The starting design was an antibody Fv modelled against a 2'-5' RNA ligase from Clostridiaceae. Its long heavy CDR3 lay across the target's strands, flanked by the other heavy loops and the light chain.

Target sequence: MKYYLVALFDKDSYSFVESIQKNICKKYKLYRKLPVLHITLEVIDDPDIDKLDKIVSDVMKPYKRFRVELNGVICFDPPYKSVNLKVENKGYITRLVRHINENLKIHHFKVREDINNWDLHVSLASTNYAIRKWSTDEYRIACENTRNANPKKVARIDRLELWKPINNKKTMTVKSFSLKEY

Starting design: VH: QVQLVQSGAEVKKPGSSVKVSCKASGGDTYNPVIGWVRQAPGQGLEWVGSVLIRNMSTNYARKFQGRVTITADKSSNIAYMELTSLRFEDTAVYYCARIGRPMFAHLPGPPPFVPYVWGQGTTVTVSS VL: QSALTQPPSASGSPGQSVTISCTGTYNDVDSDYSVSWYQQHAGKVPKLMIFENTQRPSGVPDRFSGSKSGNTASLTVSGLQAEDEADYYCSSFEFSSNKEVFGGGTKLTVL

Numbering runs sequentially along each chain, without an antibody scheme. Heavy F104 sat against target Y4, T40, V43 and R112, while heavy CDR2 engaged target N117 and D119. Light F95 covered a patch around target V43 and V111, and light F51 rested on target P79 and Y80.

Every structure and outcome here was computed, and none was measured in an experiment.

## Variant 1

With heavy G109N, heavy P112I and light F51S, predicted binding dropped. The variant could not be placed reliably. In the parent sequence, heavy G109 hydrogen-bonded through its backbone to target Y4, and the other two residues touched target Y80. Replacing glycine and proline may have reshaped the loop.

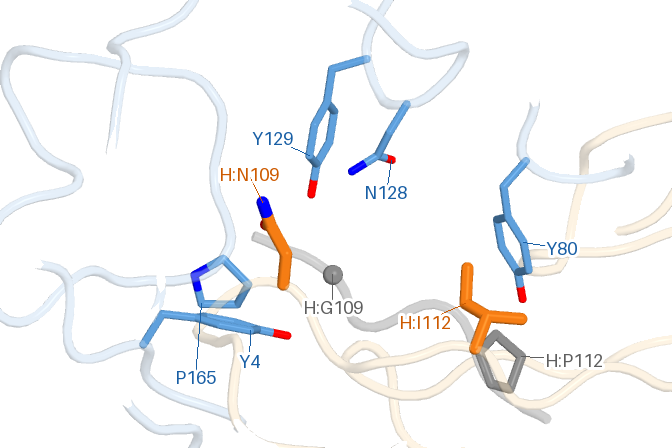
Heavy G109N and P112I overlaid on the parent pose near target Y4 and Y80, with old side chains gray, new ones orange and target residues blue. Here and below, any dashes link polar atoms that lie close in one sampled model; the description keeps to bonds found in a majority of the models.

## Variant 2

Carrying heavy F104W, heavy L107F and light F95L, the binder formed a weaker predicted interaction than the parent sequence. Its position was uncertain. Both original phenylalanines had touched target V43 and R112, so resizing them may have spoiled a shared fit.

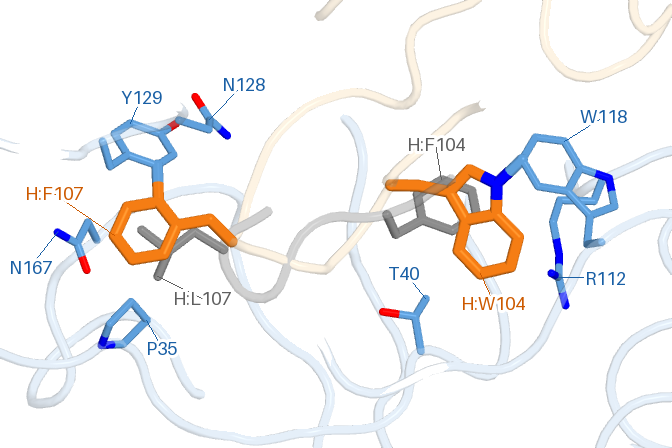
Heavy L107F and F104W with target T40, R112, Y129 and N167.

## Variant 3

Introducing light S96D lowered predicted binding, and no dependable pose emerged. The serine had only grazed target V111 and E113. Aspartate plausibly brought an unwelcome negative charge beside that glutamate.

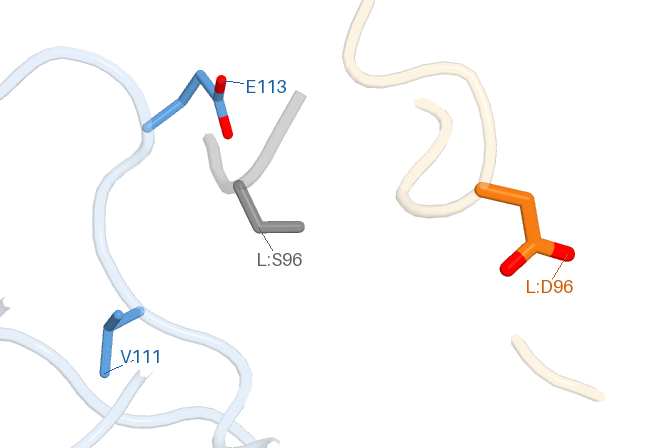
Light S96D overlaid on the parent pose beside target V111 and E113.

## Variant 4

The variant with heavy N31Q, light F51I and light S58F was predicted to bind worse. Heavy N31 and light S58 had hydrogen-bonded to target D119 and K81, respectively, and light F51 had offered a ring to target P79 and Y80. With the new pose unresolved, the cause stayed unclear.

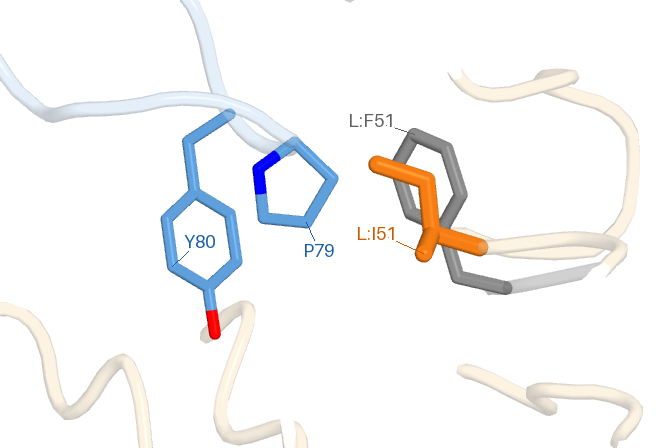
Light F51I with target P79 and Y80.

## Variant 5

With light F95Y alone, modelled binding fell, and the placement became unreliable. The phenylalanine had nestled among target K2, V43, D45, V111 and R112. This pocket may have lacked room or a partner for the added hydroxyl.

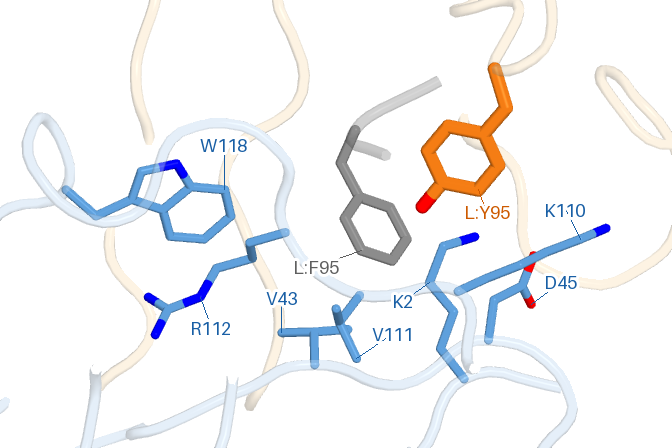
Light F95Y overlaid on the parent pose among target K2, V43, D45 and V111.

## Variant 6

Carrying heavy H106G, the binder made a stronger predicted interaction and became the parent sequence. Histidine's contacts with target Y31 and P35 disappeared, but glycine kept the backbone hydrogen bond to target H38 and added another to target H121. Removing the side chain probably let the loop settle differently, although heavy F104 lost touch with target Y4 and T40.

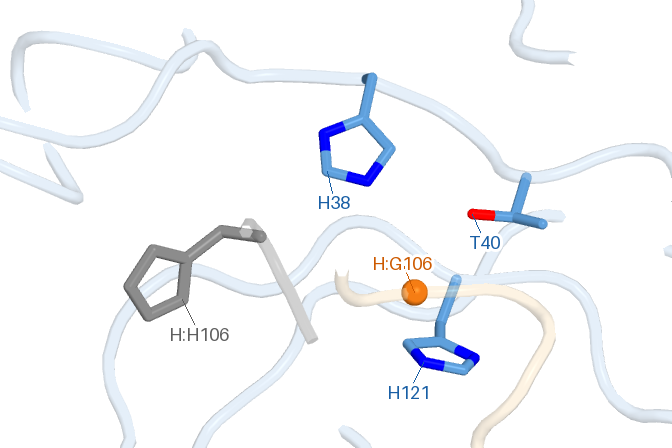
Heavy H106G near target H38, T40 and H121, with the old binder overlaid on the new pose.

## Variant 7

Introducing light D32N, F51E and N98D lowered predicted binding sharply and left no trustworthy pose. Light D32 had touched target M1 and K2. The mutations removed a negative charge near that lysine, put one by target P79 and Y80, and added another near target E113 and D114. Any of these could have hurt.

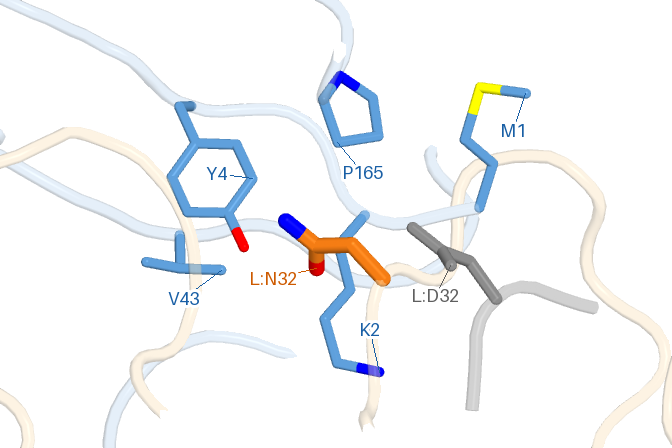
Light D32N overlaid on the parent pose near target M1 and K2.

## Variant 8

The variant with heavy P102G, heavy A105P and light S96T was predicted to bind far better, and became the parent sequence. The pose shifted. Heavy P105 lay against target S123, A125, S126 and Y129, where alanine had made little contact of any kind. Light T96 met target K110 and V111 and formed a backbone hydrogen bond with target E113.

Heavy G102 gave up proline's contact with target W118, and heavy R54 lost its salt bridge to target D119. The new contacts may have outweighed these losses, but no mutation could be credited alone.

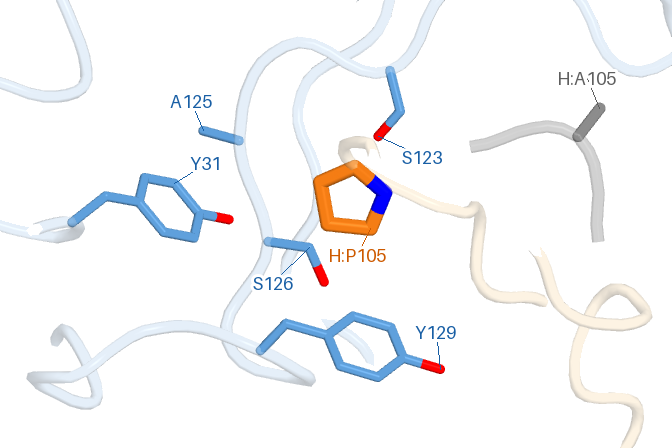
Heavy A105P near target S123, A125, S126 and Y129, with the old binder overlaid on the new pose.

## Variant 9

With heavy G106E, L107F and Y116W, predicted binding dropped steeply. The pose moved: heavy E106 hydrogen-bonded to target S123 and N128, and heavy F107 left target Y129 for a patch around target W163. Heavy W116 lacked tyrosine's hydrogen bond to target P78, and light T96 lost target V111 and E113. The bulkier loop may have won contacts at its neighbours' expense.

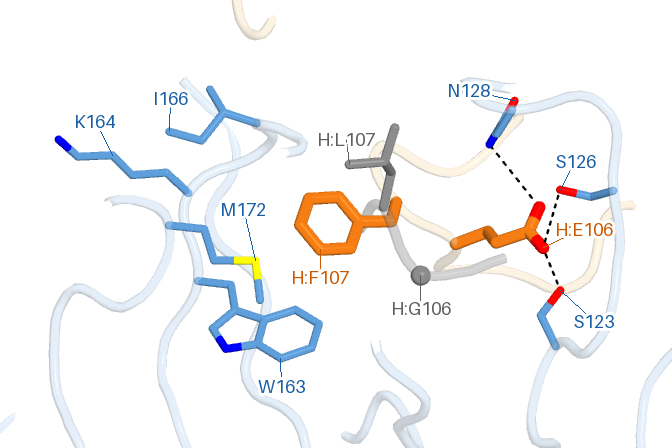
Heavy L107F and G106E with target S123, N128, W163 and I166.

## Variant 10

Carrying heavy L107P, heavy Y116R and light F51G, the binder had a far weaker predicted interaction and no settled position. Heavy L107 had touched target Y129 and N167. The other mutations stripped both aromatic rings from beside target P79, a plausible cost because prolines stack well against rings.

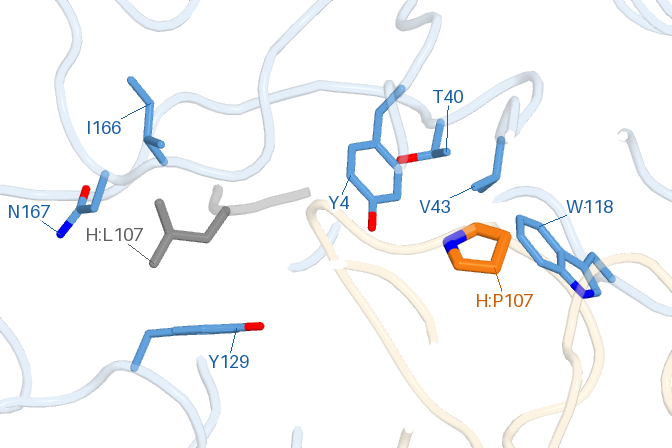
Heavy L107P overlaid on the parent pose near target Y129 and N167.

## Variant 11

Introducing heavy S57Y, heavy Y116F and light S97R reduced predicted binding. Heavy Y57 lost serine's hydrogen bonds to target D114 and N117. Heavy F116 stayed against target P78 and P79 but had no hydroxyl for the P78 backbone. Light R97, like serine, merely brushed target E113. The missing hydrogen bonds offered a likely explanation.

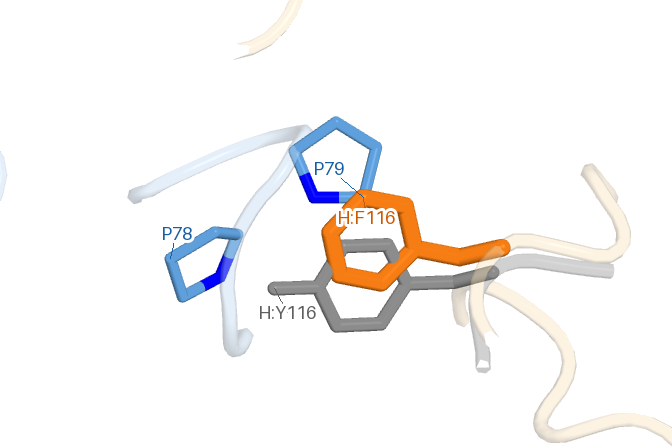
Heavy Y116F with target P78 and P79.

## Variant 12

The variant with heavy Y116V, light F51Y and light S97R bound worse in the prediction. Heavy V116 kept target P79 but no longer reached P78. Light Y51 preserved phenylalanine's contacts, and light R97 again formed no salt bridge. Heavy V114 and light L48 also lost contact with target Y80 and P79, respectively, suggesting a looser hold on that loop.

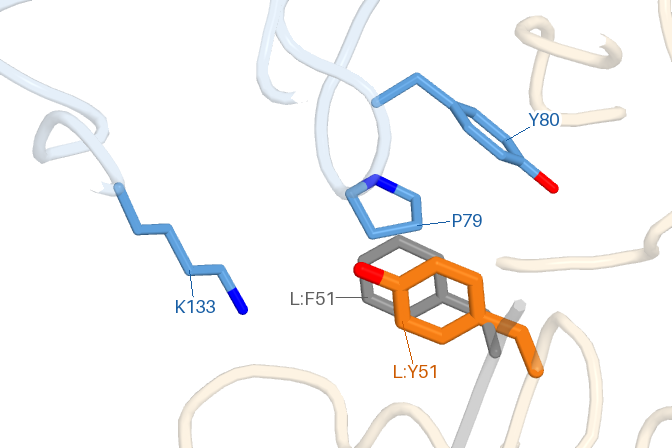
Light F51Y with target P79, Y80 and K133.

## Variant 13

With light Y33D, predicted binding held about steady, and the parent sequence was kept. Aspartate turned a glancing contact with target K2 into a salt bridge, while heavy Y30 lost target K86. The new charge pair may have barely repaid the cost of shedding water.

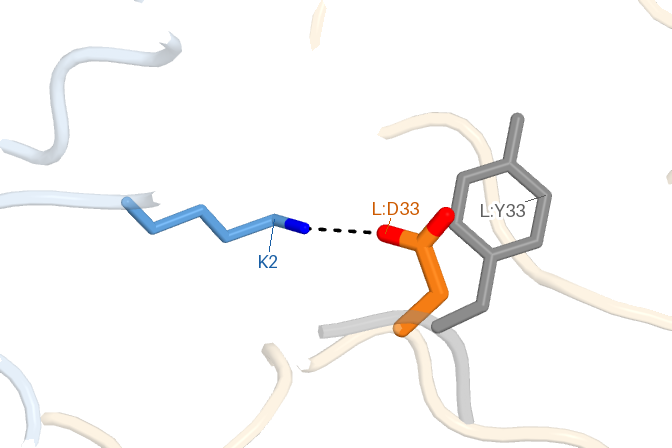
Light Y33D with target K2.

## Variant 14

Carrying heavy Y30F, L52I and R101K, the binder formed a weaker predicted interaction. Heavy F30 and I52 retained their old contacts. Heavy K101 kept target F76 and the salt bridge to target D119, but lost arginine's hydrogen bond to the target N117 backbone. That loss may have contributed, as may light T96 slipping from target V111 and E113.

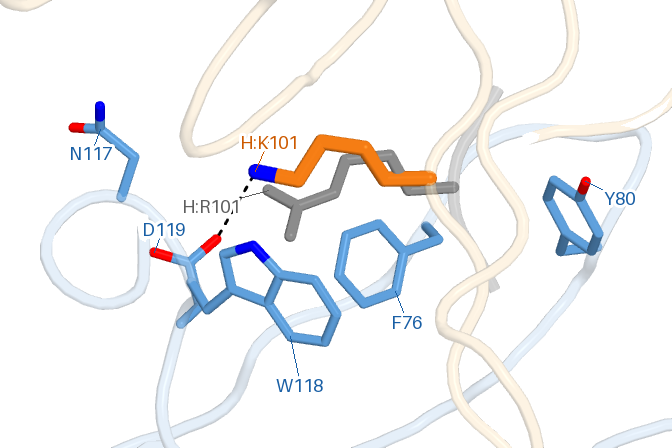
Heavy R101K with target F76, N117 and D119.

## Variant 15

Introducing heavy D28F, M103V and L107G raised predicted binding greatly, giving a new parent sequence. Heavy V103 kept target F76 and H121, traded target N84 for S123, and added a backbone hydrogen bond to target N128. Heavy G107 replaced leucine's packing with a backbone hydrogen bond to target Y129.

Heavy F28 made no lasting contact, giving up aspartate's bonds to target D77 and R147, while heavy Y30 gained target C75 and C143. Smaller CDR3 side chains perhaps allowed a closer fit, though the mutations were never separated.

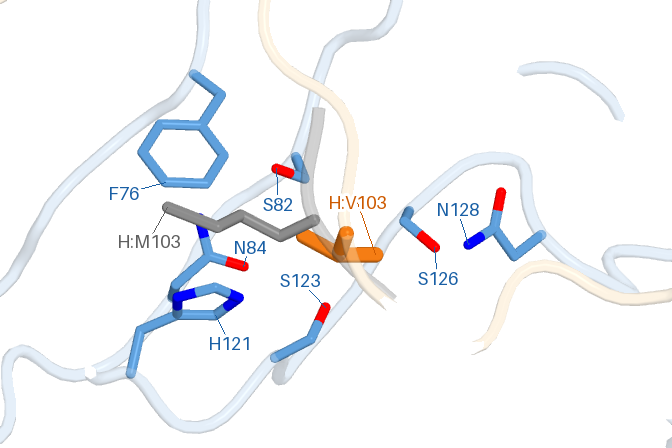
Heavy M103V with target F76, H121, S123 and N128.

## Variant 16

The variant with heavy S57D, heavy G100N and light S97T was predicted to bind far worse. Heavy D57 hydrogen-bonded to target N117, and heavy N100 to the backbone of target D77 and P78, which glycine had hardly engaged. Light T97 remained peripheral. However, the pose shifted and heavy L52 and R54 both lost target W118, so the new bonds may have displaced more useful contacts.

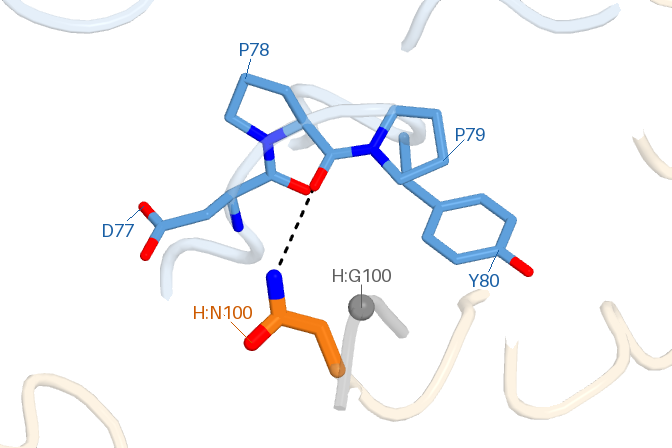
Heavy G100N with target D77, P78, P79 and Y80.

## Variant 17

With heavy R54K alone, predicted binding fell sharply. Lysine kept the salt bridge to target D119 but lost arginine's packing there and its hydrogen bond to the target W118 backbone. Heavy Y30, L52 and N55 also lost contacts. Arginine's broad, flat tip apparently supplied more than charge.

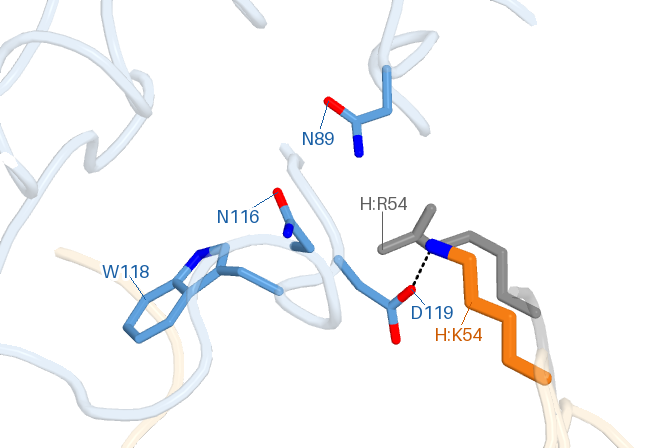
Heavy R54K with target N116, W118 and D119.

## What the target favored

The best design was variant 15, with a confidently modelled interface and far better predicted binding than the start. It carried heavy D28F, P102G, M103V, A105P, H106G and L107G, plus light S96T.

Final design: VH: QVQLVQSGAEVKKPGSSVKVSCKASGGFTYNPVIGWVRQAPGQGLEWVGSVLIRNMSTNYARKFQGRVTITADKSSNIAYMELTSLRFEDTAVYYCARIGRGVFPGGPGPPPFVPYVWGQGTTVTVSS VL: QSALTQPPSASGSPGQSVTISCTGTYNDVDSDYSVSWYQQHAGKVPKLMIFENTQRPSGVPDRFSGSKSGNTASLTVSGLQAEDEADYYCSSFEFTSNKEVFGGGTKLTVL

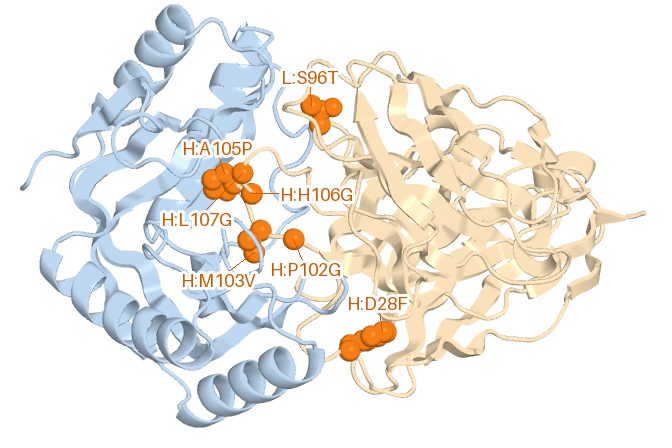
The final complex, with the target pale blue, the binder pale orange and side chains that differ from the start as orange spheres.

The predictions favored a heavy CDR3 with compact residues around F104, whose ring met target Y4, T40, V43 and W118. Heavy V103, P105 and G107 offered backbone hydrogen bonds to target N128 and Y129. Glycine at heavy 106 was the only mutation to help when tested alone.

Around that core, they favored arginines at heavy 54 and 101 facing target D119, and tyrosine at heavy 30 against target I74 and C75. Heavy Y116 and light F51 supplied rings for the target's P78–Y80 loop, although both were only ever mutated alongside other positions. Light F95 and T96 covered the patch around target V111.

The clearest things to avoid were lysine at heavy 54, tyrosine at light 95 and aspartate at light 96, each of which lowered predicted binding by itself. Adding bulk within heavy CDR3 also looked unfavorable, though that evidence came from combined mutations.